# Antibody variants against a Peribacillus ORF6C domain-containing protein

The target is an ORF6C domain-containing protein from Peribacillus: MIQPTLLGTGEKRRIQIGVARRVFEIAEDKLEAAKLFEKLYRDIKIQFGVSTYKDLNSKDVQSVLLLIENWSP

The starting antibody Fv, numbered sequentially along each chain: VH: QVQLVQSGAEVKKPGSSVKVSCKASGGTFTDYYIHWVRQAPGQGLEWIGRISMNNGKTNYNQKFKGRATITADKSTSTAYMELSSLRSEDTAVYYCAREYRIYGFGLDYWGQGTLVTVSS VL: QIQLTQSPSSLSASVGDRVTITCSASSSVFILYWYQQKPGKAPKAWIYYTDNLYSGVPSRFSGSGSGTDYTLTISSLQPEDFATYYCQQSYLGRTTFGGGTKVEIK

Co-folded model of the target and the binder:
Amino acid sequence: MIQPTLLGTGEKRRIQIGVARRVFEIAEDKLEAAKLFEKLYRDIKIQFGVSTYKDLNSKDVQSVLLLIENWSP
Amino acid sequence: QVQLVQSGAEVKKPGSSVKVSCKASGGTFTDYYIHWVRQAPGQGLEWIGRISMNNGKTNYNQKFKGRATITADKSTSTAYMELSSLRSEDTAVYYCAREYRIYGFGLDYWGQGTLVTVSS
Amino acid sequence: QIQLTQSPSSLSASVGDRVTITCSASSSVFILYWYQQKPGKAPKAWIYYTDNLYSGVPSRFSGSGSGTDYTLTISSLQPEDFATYYCQQSYLGRTTFGGGTKVEIK
């Protein structure tokens, strides 16, 4: 069995940045942004079967960033 | 081999409008924002606004809202910035610059600048 | 609107000096960048994500900071480092530049 590789600090930050940038690309105000943050993080967790984005496998980082890039609420 | 090429210098009278173009080559154009930044003689950098090449959403510096219009043409990979009701204090070098939408690596490539001079 | 205040606005220093430039934000900043600009030229991307050097930036440059307070440091100033340095941030799709810090020889 291949051991899961934990996200490094830089990988976690890239995901956080990507999420924020996609949300701010869509949201019209702070209230909408808050809702979109919750939805996007939830969609990532569902797509990759994790309870928190911090449990993502390092091998999946590109796939996560691609999901974010094309994400719509 | 990303390159941003801007239209040439312009001399304008007060009250008129100017439209500056920025043609991008290299990379996938829809991966980027195009930003517009100006610099008056001897002054610092002043952000005007940006456009997402993905969904066309614009954001403006509130100072320029109502006077600046940023547009893009995906088929020609060209962004435009139009500034209306020009005044002498709008005399500046106008830059376009690109930024990755999602990675946010900053304004990694800049156009050569377009001098706009507003004088009577 | 987050305001960025750079200090000093200008400085004079000798080759070999350690130079520190500060950028203070009116509220917490998410991502901070630095640009170098020489007279008559477009700015160049210099540092992204607070402390990551762009390709080609000499290792004598470093960035640090968090929250509202950020610095750019040149460990040993070289003649080619004489330029104006700008910090920049974005929040809710709006971008702000600092006022710049001009670094001069002497």

Every structure and outcome here is computed, and none comes from measurement.

## CDR-H3 and the light-chain loops

Problem 1. Should we worry that heavy-chain R101F might harm binding?

Solution. Yes, binding is predicted to worsen. This CDR-H3 position trades a positive, hydrogen-bonding side chain for a nonpolar ring. Neither the starting design nor the variant has a reliable placement on the target, so contacts cannot explain the loss. The starting design remains the baseline.

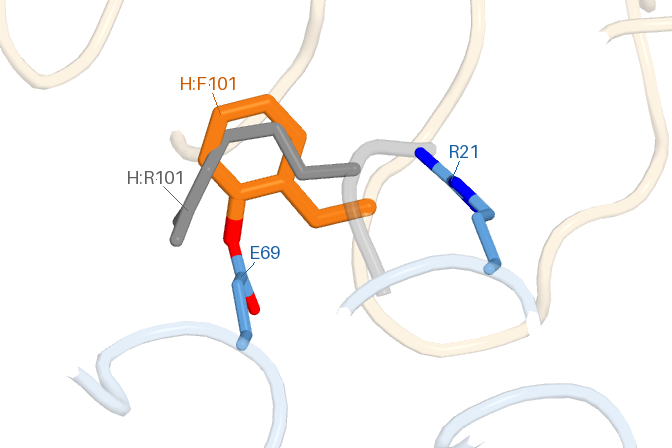
Heavy-chain R101F near target R21 and E69, with the old binder laid onto the new pose, the old side chain gray, the new one orange and target residues blue. Here and below, any dashes link polar atoms that lie close in one sampled model; the description keeps to bonds found in a majority of the models.

Problem 2. Does light-chain Y91W weaken the interaction?

Solution. Yes, the modelled interaction weakens. Tryptophan keeps this CDR-L3 position aromatic, but it is larger and lacks the hydroxyl. The pose is uncertain before and after, leaving the cause open.

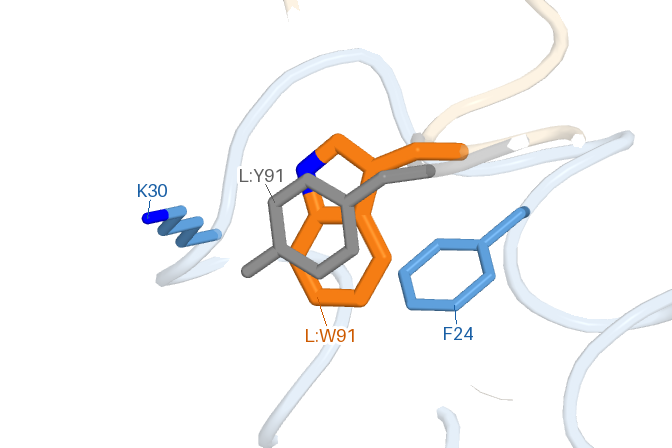
Light-chain Y91W beside target F24 and K30.

Problem 3. How would you characterise the outcome of light-chain Y91R?

Solution. Predicted binding is impaired, again without a dependable pose. Both a larger ring and a flexible cation fall short here, which suggests that tyrosine's particular shape or chemistry matters.

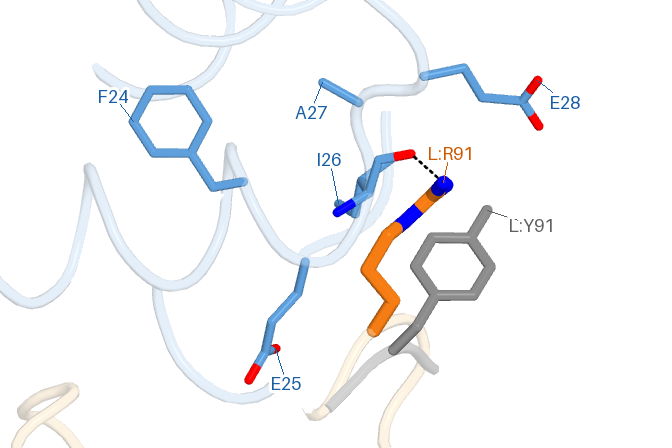
Light-chain Y91R near target F24 through E28, with the old binder laid onto the new pose.

Problem 4. Would swapping the baseline for the light-chain F30L variant be an improvement?

Solution. No, the prediction is a lateral change. Leucine keeps this CDR-L1 position hydrophobic, which may be enough, although neither design docks clearly. The baseline stays.

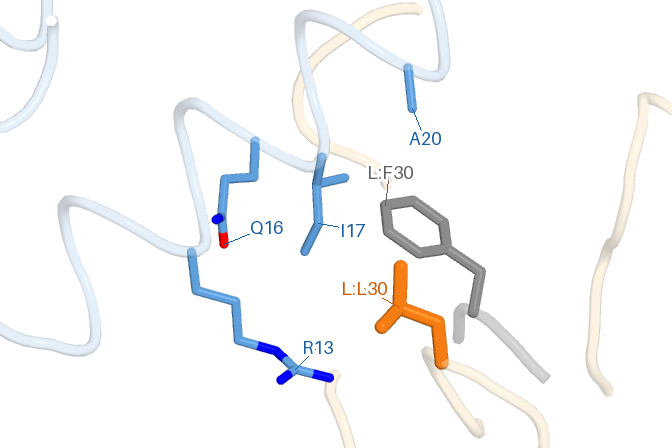
Light-chain F30L with target R13, Q16, I17 and A20.

Problem 5. Does light-chain N52E help or hurt?

Solution. It helps predicted binding, and this variant becomes the baseline. The previously uncertain complex now has a defined pose, yet the new CDR-L2 glutamate makes no consistent target contact. Attraction to the positive target R13 is plausible, but the contacts at this stage do not establish it.

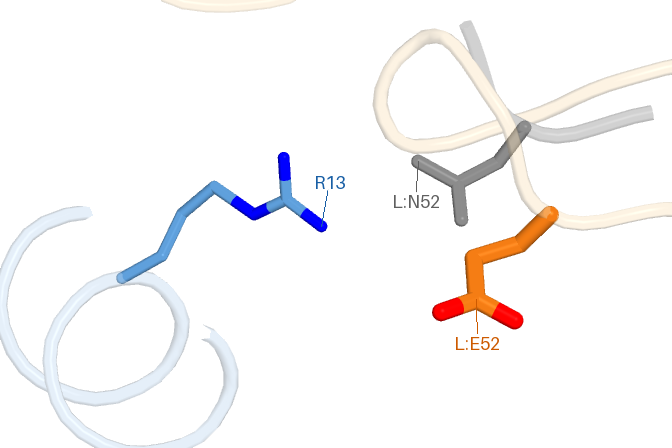
Light-chain N52E with target R13.

## The heavy-chain loops and CDR-L1

Problem 6. Is there reason to fear that heavy-chain G104A harms binding?

Solution. Yes, binding is predicted to worsen greatly. This CDR-H3 glycine only grazes target R21, but with alanine the pose becomes uncertain. There may be no room for a methyl group, or the loop may need a backbone shape that glycine adopts more easily.

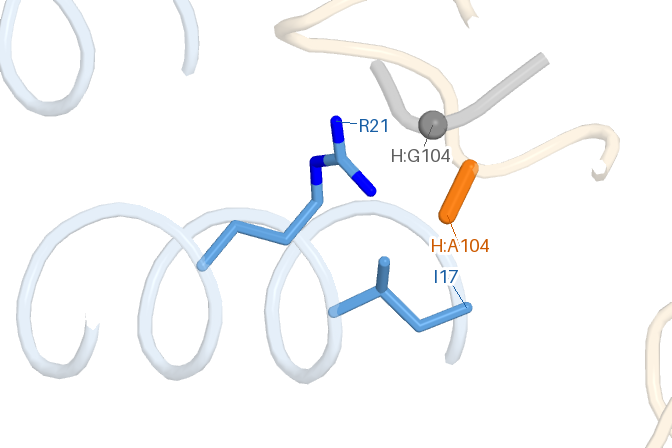
Heavy-chain G104A near target I17 and R21.

Problem 7. Does heavy-chain S52R weaken the interaction?

Solution. Yes, the computed interaction is far weaker. In the baseline, this CDR-H2 serine rests against target E25 and hydrogen-bonds to it. Arginine could in principle pair with that acid, but the variant has no settled placement. Its bulk, or repulsion from target R22, may be responsible.

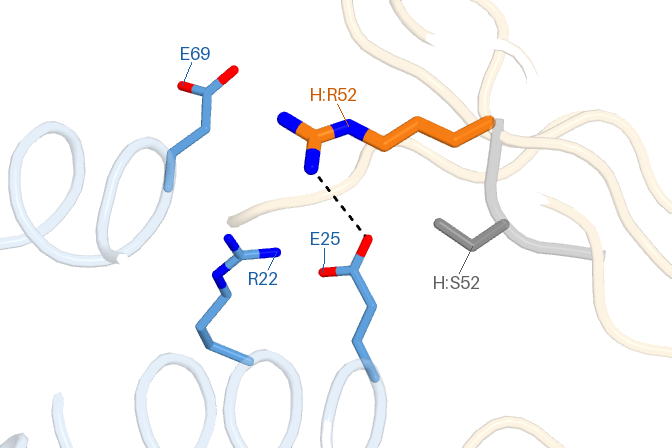
Heavy-chain S52R with target R22, E25 and E69.

Problem 8. What is the binding outcome of light-chain I31F?

Solution. Predicted binding improves, and the mutation joins the baseline. In CDR-L1, isoleucine lies against target R13 and I17, whereas phenylalanine keeps only I17.

Contacts also shift elsewhere. Heavy-chain Y33 gains a hydrogen bond to target E25, heavy-chain K57 bonds to that residue's backbone, and heavy-chain E99 settles against target R21. Heavy-chain S52 releases target E25, and heavy-chain N54 loses its hydrogen bond to target R22. The larger ring may therefore help by changing how the whole antibody sits.

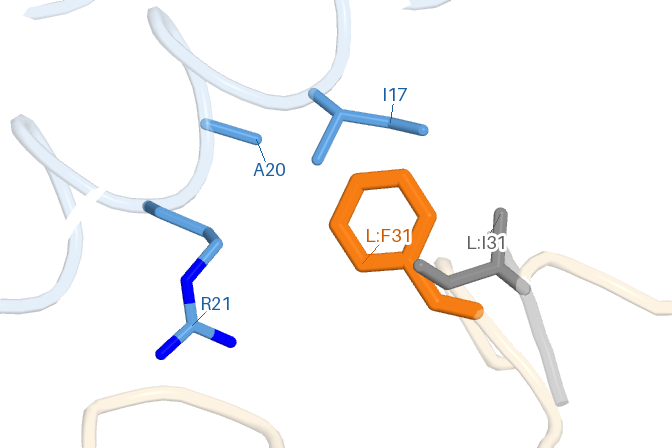
Light-chain I31F near target I17, A20 and R21, with the old binder laid onto the new pose.

Problem 9. Would the heavy-chain R101K variant improve on the baseline?

Solution. No, it is a large predicted setback. Although close to the positive target R22, the arginine forms salt bridges with target E25 and E69. It also hydrogen-bonds to the backbone of target E69, while its own backbone bonds to target R21. Lysine keeps the charge but yields no reliable pose. Since phenylalanine also fares worse, arginine's reach and branched hydrogen-bonding tip probably matter.

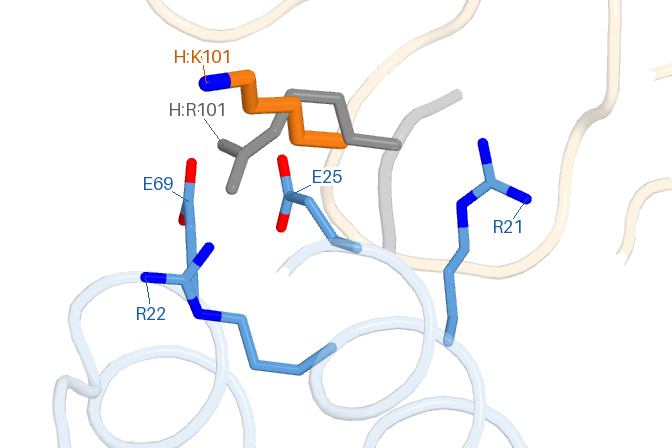
Heavy-chain R101K among target R21, R22, E25 and E69.

Problem 10. Does heavy-chain E99Y help or hurt?

Solution. It hurts predicted binding badly. The CDR-H3 glutamate lies against target R21 and forms a salt bridge with it. With tyrosine the docking becomes uncertain, probably because a bulky neutral ring cannot replace that charge pairing.

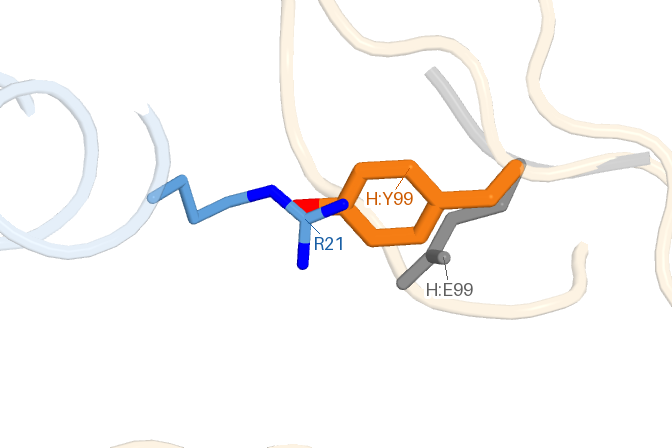
Heavy-chain E99Y beside target R21, with the variant laid onto the earlier design's pose.

## CDR-L3, CDR-L1 and CDR-H1

Problem 11. Should we worry that light-chain L92V might harm binding?

Solution. Yes, binding is expected to be far worse. The CDR-L3 leucine fits against target F24 and D29, while the valine variant finds no clear placement. Valine is also hydrophobic, but it is shorter and branches closer to the backbone, so it may not reach the same surface.

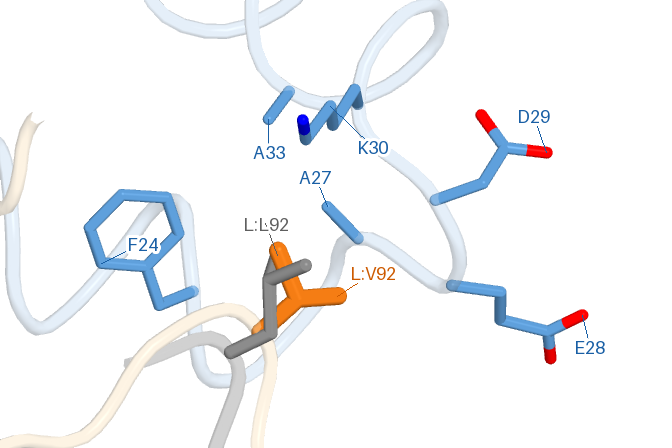
Light-chain L92V with target F24, A27 through K30, and A33.

Problem 12. Does light-chain F30I weaken the interaction?

Solution. No, the modelled interaction is essentially unaffected. Phenylalanine contacts target A20, F24 and F37, whereas isoleucine merely brushes F24. Together with the leucine result, this suggests that the ring's extra contacts contribute little. The baseline keeps phenylalanine.

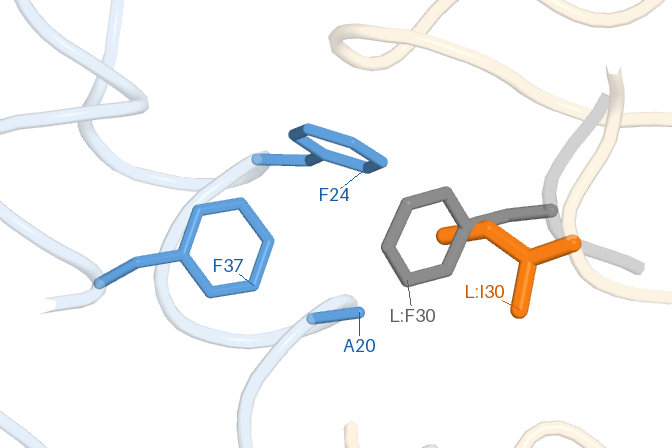
Light-chain F30I near target A20, F24 and F37.

Problem 13. How would you characterise the outcome of heavy-chain D31N?

Solution. Computed binding improves, making this variant the baseline. The CDR-H1 aspartate holds a negative charge close to target E69. Asparagine, similar in size but neutral, sits against that glutamate and hydrogen-bonds to it. The gain likely comes from replacing repulsion with a favorable contact.

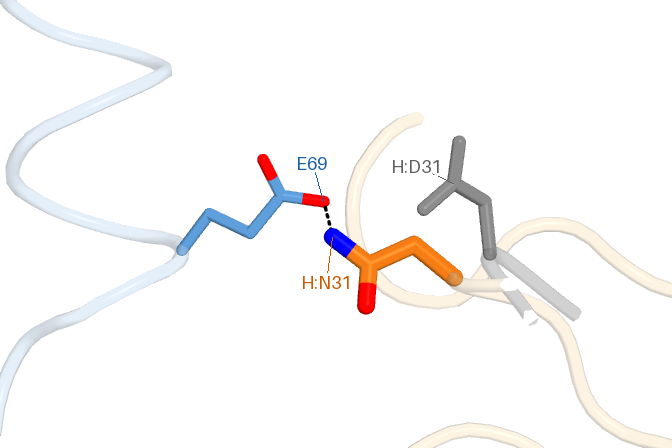
Heavy-chain D31N beside target E69.

Problem 14. Does light-chain F31A help or hurt?

Solution. It hurts severely in the prediction. Phenylalanine leans on target I17, while alanine has no lasting target contact, and light-chain F30 loses touch with target A20. Heavy-chain Y33 and K57 give up their hydrogen bonds to target E25, and heavy-chain S52 and N54 regain their earlier contacts. This largely reverses the shift seen with light-chain I31F, supporting the idea that bulk here influences how the antibody sits.

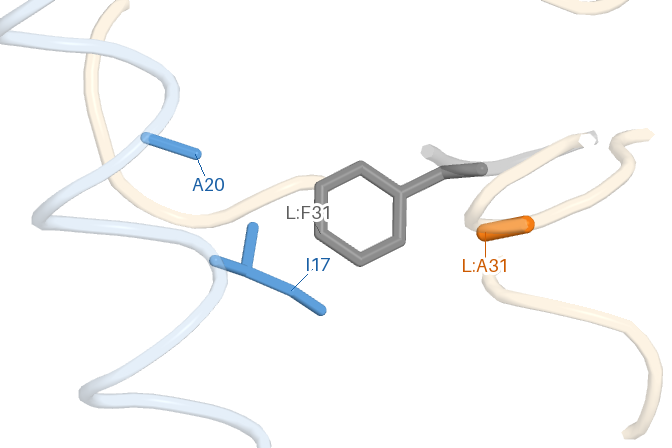
Light-chain F31A near target I17 and A20.

Problem 15. Would swapping the baseline for the light-chain G93K variant be an improvement?

Solution. Yes, it is a predicted improvement, and the mutation is kept. Glycine makes only glancing contact with target F24, whereas lysine reaches from CDR-L3 to form a salt bridge with target E28. Meanwhile, heavy-chain I102 shifts from target G18 and R22 to R21, and heavy-chain K57 loses its bond to the backbone of target E25. The new charge pair is the likeliest source of the gain.

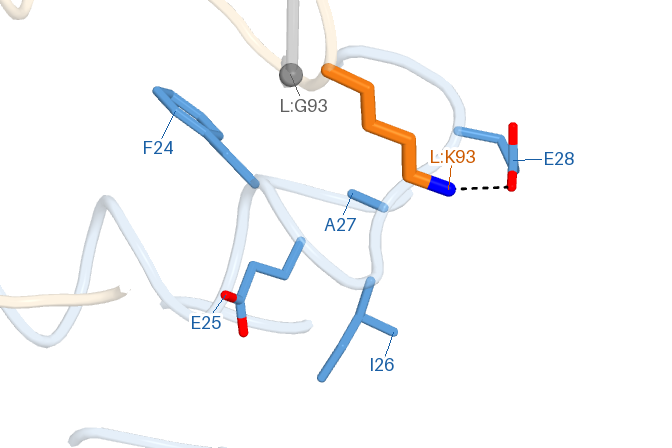
Light-chain G93K with target F24 through E28.

## The whole interface

The best design carries light-chain I31F, N52E and G93K together with heavy-chain D31N. It has a well-defined modelled interface and is predicted to bind far better than the start.

Its sequence: VH: QVQLVQSGAEVKKPGSSVKVSCKASGGTFTNYYIHWVRQAPGQGLEWIGRISMNNGKTNYNQKFKGRATITADKSTSTAYMELSSLRSEDTAVYYCAREYRIYGFGLDYWGQGTLVTVSS VL: QIQLTQSPSSLSASVGDRVTITCSASSSVFFLYWYQQKPGKAPKAWIYYTDELYSGVPSRFSGSGSGTDYTLTISSLQPEDFATYYCQQSYLKRTTFGGGTKVEIK

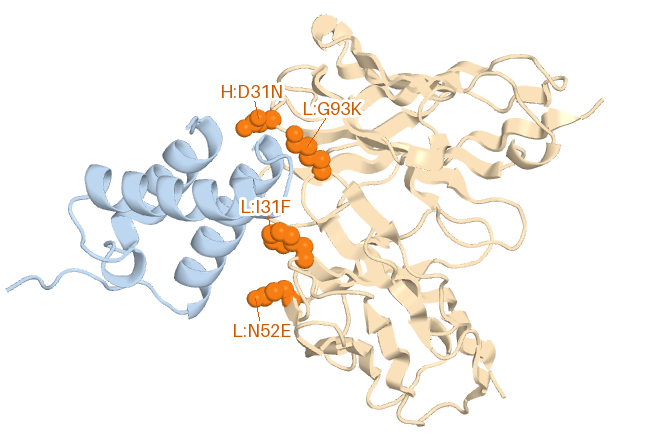
The final complex, with the target pale blue, the binder pale orange and side chains that differ from the start shown as orange spheres.

Along the target's helices, the predictions favor closely matched polar partners. Heavy-chain E99 supplies an acid for target R21, and heavy-chain R101 pairs with target E25 while bonding to the backbone of target E69. Heavy-chain Y33 and N31 offer neutral hydrogen bonds to target E25 and E69, respectively. Opposite charges meet elsewhere too: in the final model, light-chain D51 and E52 both pair with target R13, and light-chain K93 pairs with E28 in the target's loop.

The predictions also favor substantial nonpolar side chains around target I17 and F24: phenylalanine at light-chain 31, tyrosine at light-chain 91 and leucine at light-chain 92. Light-chain 30 tolerates leucine or isoleucine. Heavy-chain I102 covers target R21, L65, I68 and E69, and light-chain Y49 lies against target R13 and I17, though no variant tests either.

The predictions disfavor an acid at heavy-chain 31, extra bulk at heavy-chain G104, arginine in place of heavy-chain S52, and shortened side chains at light-chain 31 or 92. They also argue against replacing heavy-chain E99 or R101, where even a lysine that preserves the arginine's charge fares poorly.